Q: What are the target and the starting design, and how do they fit together?

A: The target is UPF0235 protein ENN38_01150 from Actinomycetota, possibly just one domain of it, and the binder is a 126-residue nanobody.

Target: MLDIKEHKSGIVLPIYVQIRSSRAGISEVAKDCLKIRVCSLAKEGKANRETVKILAKLFKVPKSKISILSGETARHKRILIQDVSKDYILMILEKYVFL

Starting nanobody: DVQLVESGGGLVQAGGSLRVSCAASGRTFSKLIMGWFRQAPGKEREFVAAIGAYSGSTYYADSVKGRFTISRDSAKNTVYLQMNSLKPEDTAVYYCAARYTYSSVGFNRPDAIEYWGQGTQVTVSS

Modelled complex:
Amino acid sequence: MLDIKEHKSGIVLPIYVQIRSSRAGISEVAKDCLKIRVCSLAKEGKANRETVKILAKLFKVPKSKISILSGETARHKRILIQDVSKDYILMILEKYVFL
Amino acid sequence: DVQLVESGGGLVQAGGSLRVSCAASGRTFSKLIMGWFRQAPGKEREFVAAIGAYSGSTYYADSVKGRFTISRDSAKNTVYLQMNSLKPEDTAVYYCAARYTYSSVGFNRPDAIEYWGQGTQVTVSS
């Protein structure tokens, strides 16, 4: 099961970011993390902004409710998403295990 | 440690209906994506239907859409497959299948399945 942690203001989502992809989006709902693709190069800041944009669109939350708790310069990141439940996140992601 | 037990298979005439059931034991039912595969003699095991653990969303193979309905009863830890308008080509062993919500491979592939039942025979005569 994807290791989503509850947080006092929302949830913490473990992700892995693959840079320099030809298409942005979700690549896999893995046991340990959500794997996403971004088109941005390995330049600090650009990949993170694209990551937040993708997550905001996926979970239908404002970018302001998404922050990087750890791994800002690493491919493995812990993402805080405010004002959502673990069940809401799992409901959205579950559709990708049928692809 | 998760056991899946199918029941309700049998013989039915073409155009008829049949409901098969799958009871899950040993683990928390609420965390499992559950579904059905079937295997006709001499053929590969193929996906039939699935129901999500969290979303309740249902998914069907094209060959059964509009005729089959999957549902779940969390109180009984049971998944049902209602099969209507049955055809002779629906004749197969029907296998209950389950997995948790993660995978690099979609539920519609047999190699993505973590738990299998023993199967129940459904035979549709003309």
């Amino acid at each position: 099961m994807l290791d989503i942690k509850e947080h006092k203001s929302g949830i913490v989502l473990p992700i892995y970011v693959q840079i320099r992809s030809s298409r942005a989006g979700i690549s896999e709902v893995a046991k340990d993390c959500l794997k996403i693709r971004v088109c941005s190069l390995a330049k600090e800041g650009k990949a993170n902004r694209e990551t937040v944009k993708i997550l905001a669109k996926l979970f239908k939350v404002p970018k302001s409710k998404i922050s990087i708790l750890s791994g800002e310069t690493a491919r493995h990141k812990r993402i805080l998403i405010q004002d959502v439940s673990k069940d809401y996140i799992l409901m959205i992601l579950e559709k990708y295990v049928f692809l | 440690d998760v056991q899946l037990v199918e029941s309700g298979g049998g013989l039915v005439q073409a155009g008829g209906s049949l409901r098969v059931s799958c009871a899950a034991s040993g683990r928390t039912f609420s965390k499992l994506i559950m579904g059905w595969f079937r295997q006709a003699p001499g053929k590969e095991r193929e996906f039939v239907a699935a129901i999500g653990a969290y979303s309740g969303s249902t998914y069907y193979a094209d060959s059964v859409k509009g005729r089959f309905t999957i549902s779940r009863d969390s109180a009984k830890n049971t998944v049902y497959l209602q099969m209507n308008s049955l055809k002779p080509e629906d004749t197969a062993v029907y296998y209950c299948a389950a997995r948790y919500t993660y995978s690099s491979v979609g539920f519609n592939r047999p190699d993505a399945i973590e738990y299998w039942g023993q199967g129940t025979q459904v035979t549709v005569s003309s």

All structures and outcomes here are computed, and none has been confirmed by experiment. Numbering is sequential along each chain, without an antibody scheme.

The nanobody's CDR2 lies against a target helix: Y54 touches L90, M91 and E94, Y59 touches F98, and A53, Y54 and S55 hydrogen-bond to E94. From CDR1, I33 meets the target's E94 and F98, and K31 meets its M1. In CDR3, T101 rests on E94, Y102 on the target's M1, A30 and K31, and F107 on F98. The backbones of F107 and S103 bond to those of the target's V97 and V29, respectively, while S104 sits beside its E28.

Q: What does the substitution T101L do?

A: Predicted binding is stronger, and this mutant becomes the running best. Threonine touches only the target's E94, whereas leucine also reaches L90, L93 and V97. A longer, nonpolar side chain probably suits this greasy face of the helix. The binder's S55 also picks up a contact with the target's K95.

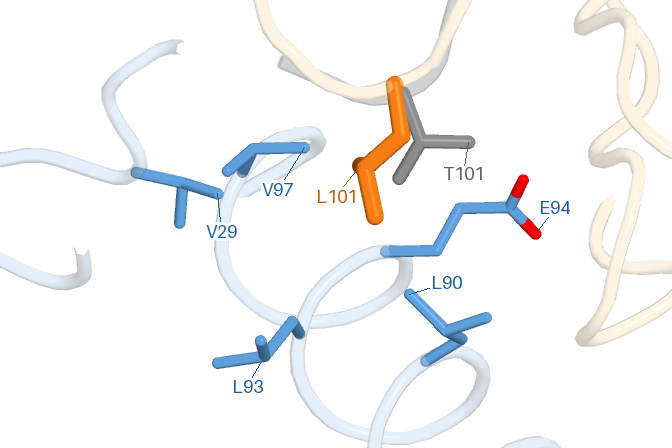
T101L, with the old side chain in gray, the new one in orange and target residues V29, L90, L93, E94 and V97 in blue. In every panel, a dashed line is a polar contact in that particular model; the discussion ignores those that don't recur across predictions.

Q: And Y102Q, next door in CDR3?

A: Predicted binding is essentially unchanged, so the running best stays. Glutamine keeps the contact with the target's K31 and trades M1 for A30, while the binder's L101 gains V29. The aromatic ring seems dispensable here.

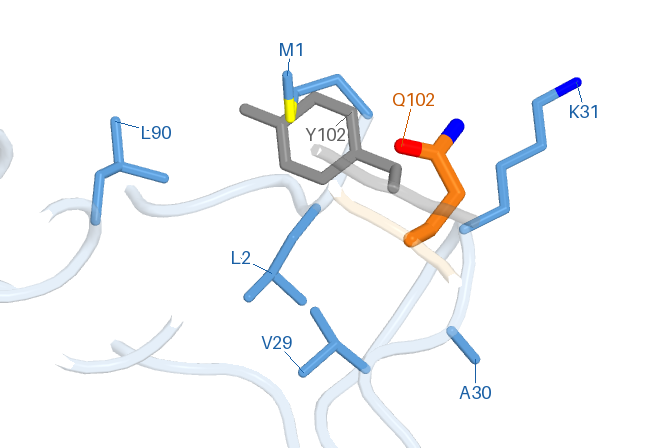
Y102Q beside target residues M1, L2, V29, A30, K31 and L90.

Q: How does Y54L in CDR2 fare?

A: It comes out behind in the prediction and is dropped. Leucine retains the backbone hydrogen bond to the target's E94 and still touches L90, but loses tyrosine's packing against M91 and E94. This spot likely needs a broad side chain as well as a hydrophobic one.

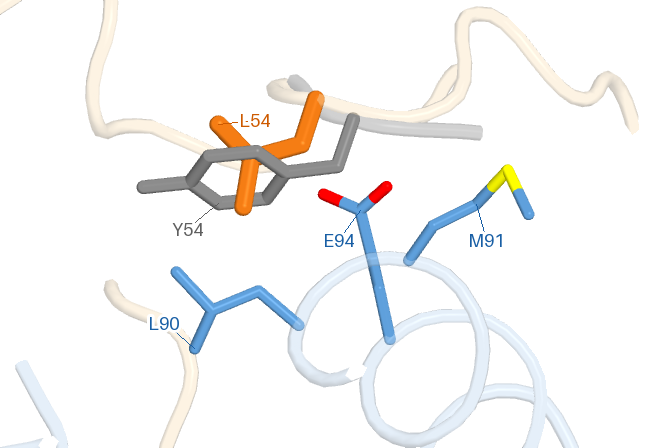
Y54L with the target's L90, M91 and E94.

Q: What about Y54W/Y59I/A112G?

A: Predicted binding is much stronger, making this the running best. Tryptophan keeps tyrosine's contacts and extends to the target's M1 and D87. I59 meets F98 as Y59 did, and position 112 in CDR3 has no lasting target contact either way. Elsewhere, the binder's S57 gains F98 and S103 adds a hydrogen bond to the V29 backbone, while I33 loses E94 and S104 loses E28. The wider ring is a plausible contributor, but the gain belongs to the three substitutions together.

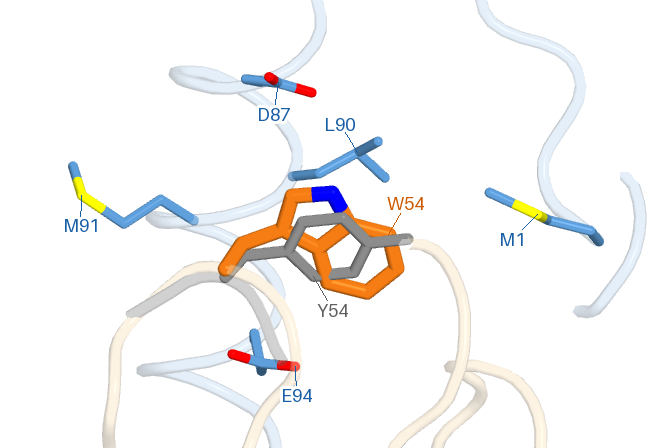
Y54W among target residues M1, D87, L90, M91 and E94.

Q: What happens with S57N?

A: It is predicted to destabilize the complex and is not kept. Serine and asparagine at this CDR2 position both lie against the target's F98, so the contacts don't explain the loss.

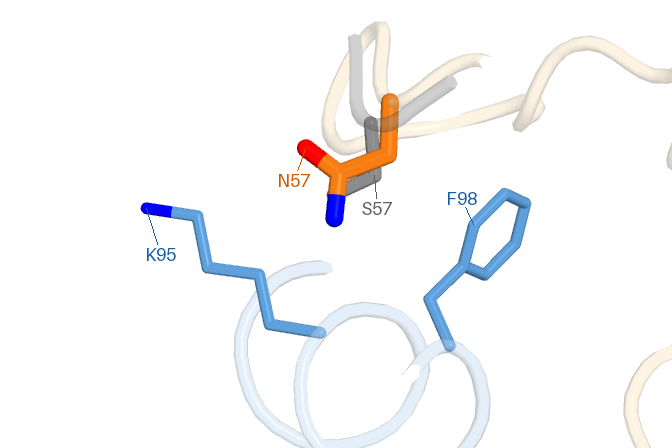
S57N near the target's K95 and F98.

Q: And S55T?

A: Predicted binding is far weaker, and the model no longer places the nanobody reliably. Serine bonds to the target's E94 through both backbone and side chain, and touches K95. Threonine also has a hydroxyl, so its extra methyl may crowd the site or strain the loop.

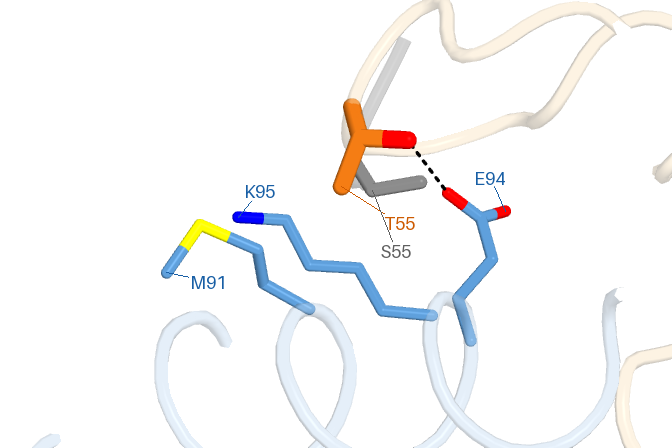
S55T with target residues M91, E94 and K95.

Q: How does I33T/A53I/I59V compare with the running best?

A: It comes out well behind in the prediction. T33 still touches the target's F98 and adds a hydrogen bond to E94, I53 keeps its backbone bond to E94, and V59 stays on F98. The binder's W54 loses D87. Smaller side chains around F98 or extra bulk at 53 could be responsible, but their effects can't be separated.

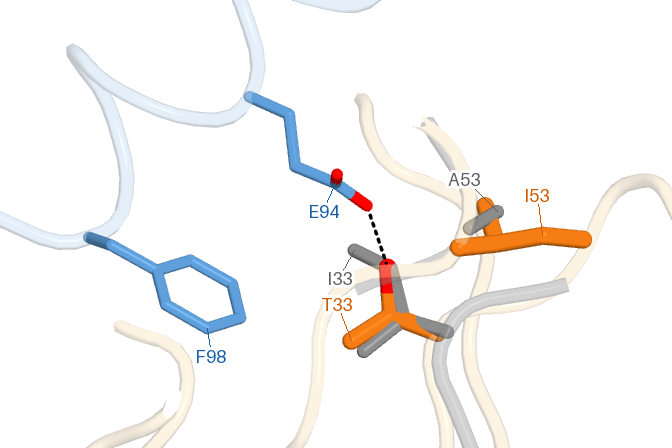
I33T and A53I beside the target's E94 and F98.

Q: What comes of G52I/Y102E/F107K?

A: This mutant is predicted to destabilize the complex severely, with no dependable binding arrangement. In the running best, G52 only grazes the target's E94 and F98, Y102 touches its K31, and F107 lies on V97 and F98. Added bulk in CDR2 or a charge against that hydrophobic pair might each hurt, though no single cause is established.

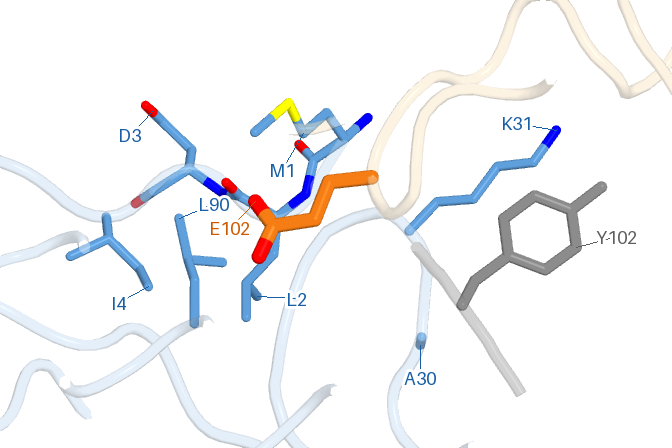
Y102E, overlaid on the earlier design's pose, with target residues M1, L2, D3, I4, A30, K31 and L90.

Q: What does A53P do?

A: Predicted binding is much weaker. Alanine's backbone hydrogen-bonds to the target's E94, while proline, which has no amide hydrogen to donate, hardly reaches it. The binder's W54 also loses D87 and I59 loses F98, although L101 gains V29. The rigid ring probably disturbs how CDR2 sits on the helix.

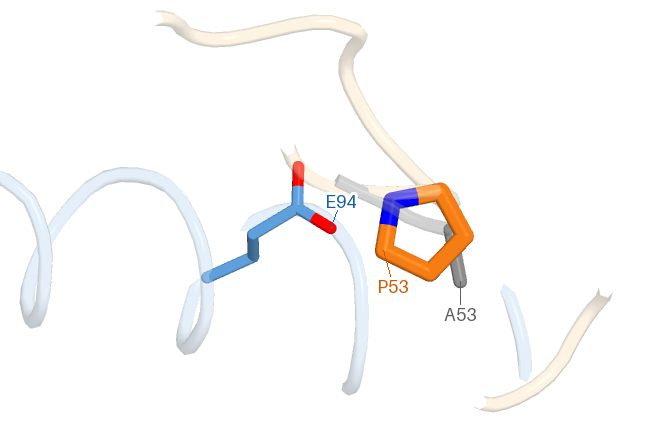
A53P next to the target's E94.

Q: And T58A/Y102F/F107W?

A: It comes out far behind in the prediction. Position 58 only brushes the target's F98, before and after. F102 spreads from the target's K31 onto L2, V29, L90 and L93, and W107 hydrogen-bonds to the V97 backbone but gives up F98. Meanwhile, the binder's S103 loses its bonds to V29 and its K31 loses M1. The new contacts apparently fail to repay those losses.

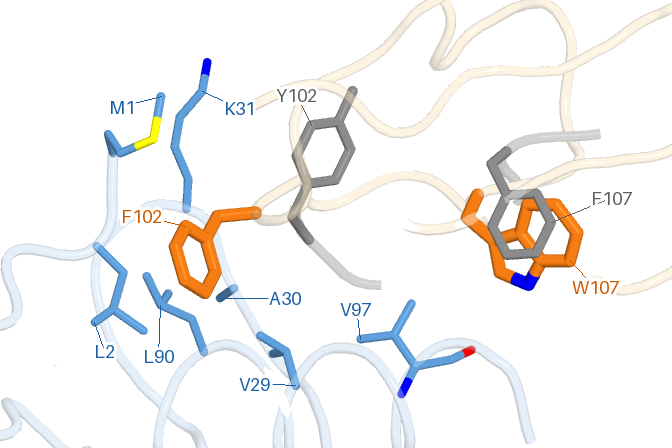
Y102F and F107W with target residues M1, L2, V29, A30, K31, L90 and V97.

Q: What is the effect of S55Y?

A: It is predicted to destabilize the complex greatly, leaving the nanobody's position uncertain. A large ring is unlikely to reproduce serine's short-range bond to the target's E94. Together with the threonine result, this suggests that a hydroxyl alone is insufficient and that the side chain must also be compact.

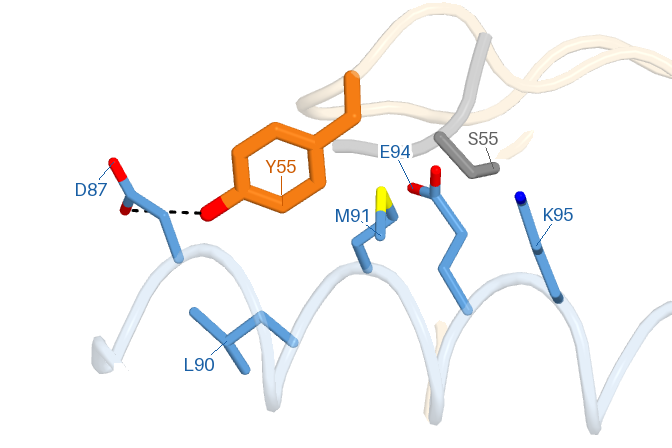
S55Y among the target's D87, L90, M91, E94 and K95.

Q: What about Y102F by itself?

A: Predicted binding is weaker. Phenylalanine again adds the target's L2, V29, L90 and L93, and again the binder's S103 loses its bonds to V29 and its K31 loses M1. Without the hydroxyl, the ring seems to settle into the hydrophobic patch and pull CDR3 off the target strand. The drop is smaller than in the triple mutant, suggesting that T58A, F107W or both added to that loss.

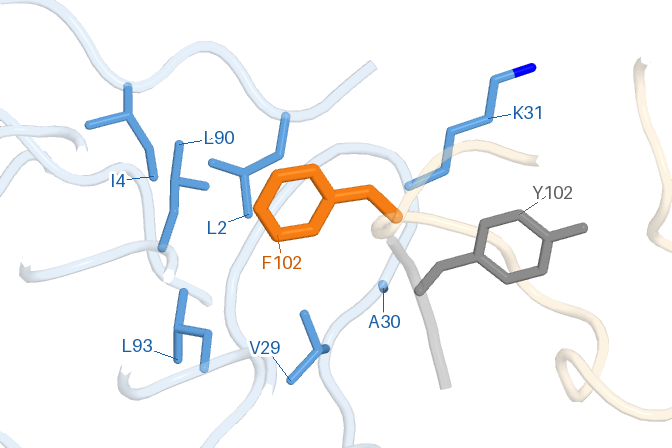
Y102F with target residues L2, I4, V29, A30, K31, L90 and L93.

Q: And Y102T?

A: It comes out ahead in the prediction and becomes the running best. Threonine gives up tyrosine's contact with the target's K31 and hydrogen-bonds to the V29 backbone, while the binder's S104 gains a hydrogen bond to E28. A short polar side chain appears to fasten CDR3 to this strand in a way the longer glutamine does not.

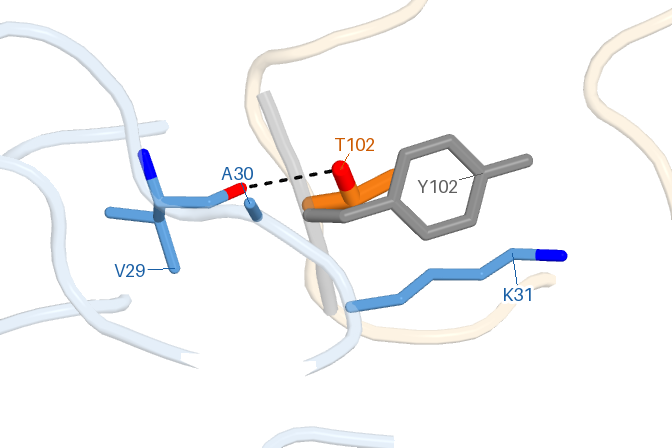
Y102T beside the target's V29, A30 and K31.

Q: How does S57F/L101G/F107W fare?

A: Predicted binding is far weaker, and no credible arrangement of the pair emerges. In the running best, S57 touches the target's F98, L101 meets E94 and V97, and F107 covers V97 and F98. Removing the leucine side chain while enlarging the other two may spoil the fit to the helix, but the blame can't be divided.

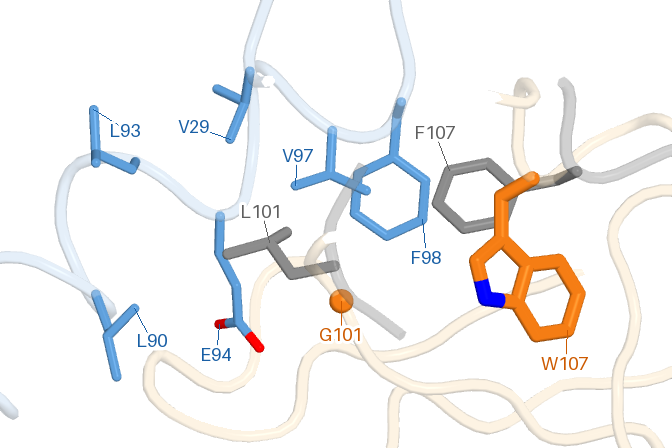
L101G and F107W with target residues V29, L90, L93, E94, V97 and F98.

Q: What does I33A in CDR1 do?

A: It is predicted to destabilize the complex sharply, and the model can't dock the mutant with confidence. Isoleucine rests against the target's F98. Alanine probably leaves a gap beside that ring, and may also give the neighboring binder loops less support.

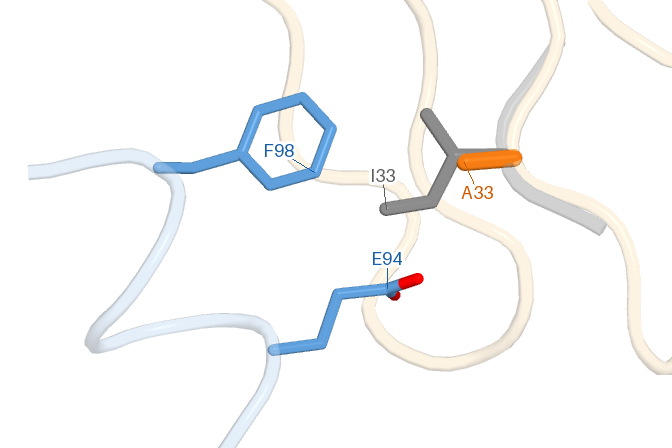
I33A, overlaid on the earlier design's pose, near the target's E94 and F98.

Q: And I33Y/T58D/S104F?

A: It comes out a long way behind in the prediction, with no trustworthy placement. Phenylalanine cannot make S104's side-chain type of hydrogen bond to the target's E28, tyrosine may be too large for I33's place against F98, and aspartate adds a charge where T58 skims that ring. Any of these could contribute.

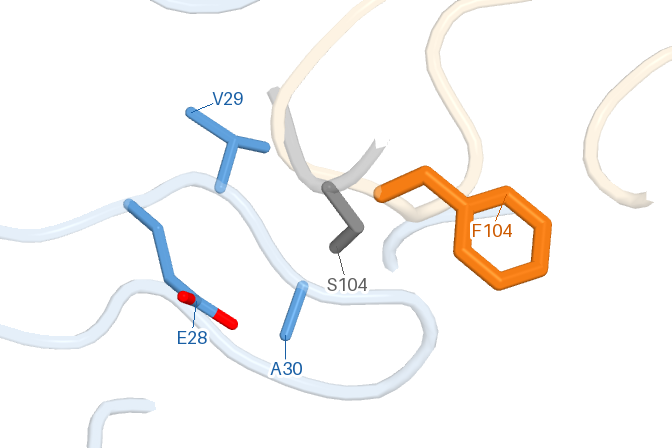
S104F with target residues E28, V29 and A30.

Q: What happens with L101W?

A: Predicted binding is much weaker, and the binding mode becomes unclear. Leucine fits against the target's E94 and V97, where tryptophan is probably too bulky. Since leucine also outperforms threonine, the site seems to favor a medium-sized nonpolar side chain.

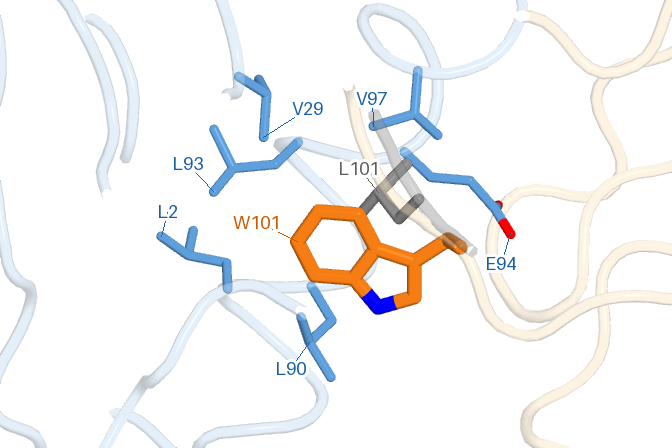
L101W among the target's L2, V29, L90, L93, E94 and V97.

Q: How about W54A?

A: It is predicted to destabilize the complex heavily, and the nanobody finds no convincing seat. Tryptophan spans the target's M1, D87, L90, M91 and E94, a surface that a methyl group cannot cover. Like Y54L, this points to a need for a large ring.

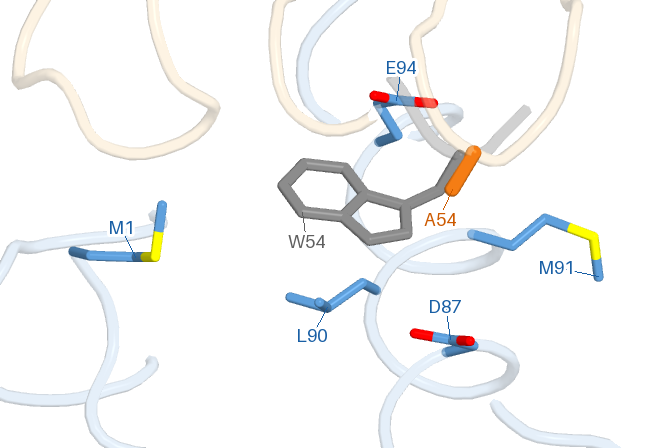
W54A with target residues M1, D87, L90, M91 and E94.

Q: And F107Y?

A: It comes out far behind in the prediction. Tyrosine keeps the target's F98 but loses V97. The binder's T102 and S103 each lose a hydrogen bond to the V29 backbone, and S104 loses its bond to E28. T102 instead touches L2 and A30, and I33 regains E94. The added hydroxyl seems to shift CDR3 enough to loosen its hold on the strand.

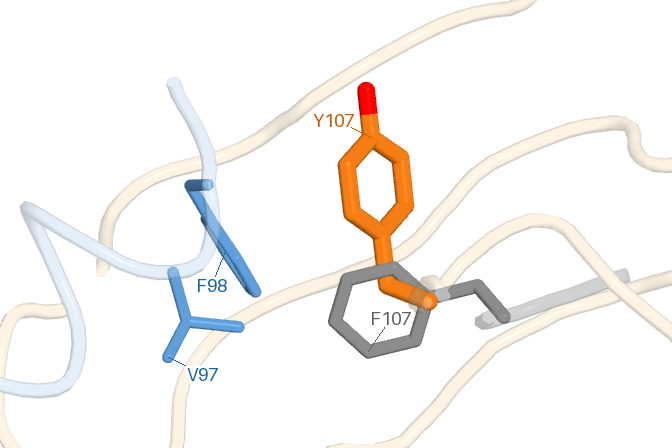
F107Y beside the target's V97 and F98.

Q: Which design is best overall?

A: The one carrying Y54W/Y59I/T101L/Y102T/A112G. Its predicted binding is much stronger than the starting design's, and its interface is modelled with confidence.

Final nanobody: DVQLVESGGGLVQAGGSLRVSCAASGRTFSKLIMGWFRQAPGKEREFVAAIGAWSGSTIYADSVKGRFTISRDSAKNTVYLQMNSLKPEDTAVYYCAARYLTSSVGFNRPDGIEYWGQGTQVTVSS

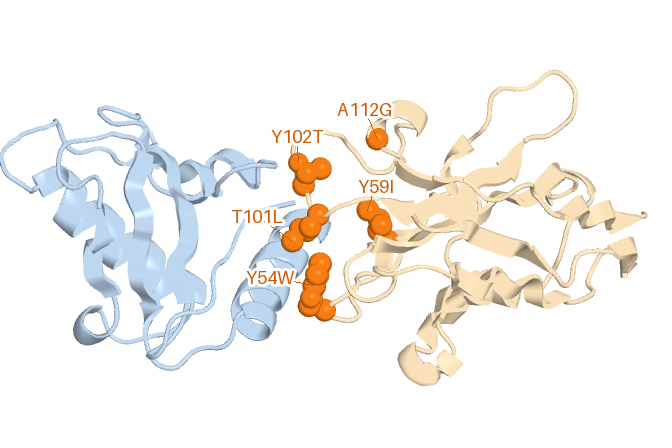
The whole final complex, with the target in pale blue, the binder in pale orange and side chains that differ from the start as orange spheres.

Q: What does this target want from a binder?

A: The predictions favor close nonpolar packing on the target helix from D87 to F98, supported by hydrogen bonds to E94 and to the strand at E28 and V29. On the binder, that means a large aromatic at 54 to cover L90 and M91, leucine at 101 against V97, isoleucine at 33 against F98, and phenylalanine at 107 across V97 and F98.

The polar contacts favor small residues: A53 and S55 facing the target's E94, and T102, S103 and S104 along its strand. Serine is also preferred to asparagine at 57. The individual value of I59 and G112 remains unknown.

The predictions argue against shrinking 33 or 54, enlarging 55, and placing proline at 53, tryptophan at 101 or tyrosine at 107. They also disfavor phenylalanine at 102, whose extra hydrophobic contact comes at the expense of CDR3's hydrogen bonds to the target's V29.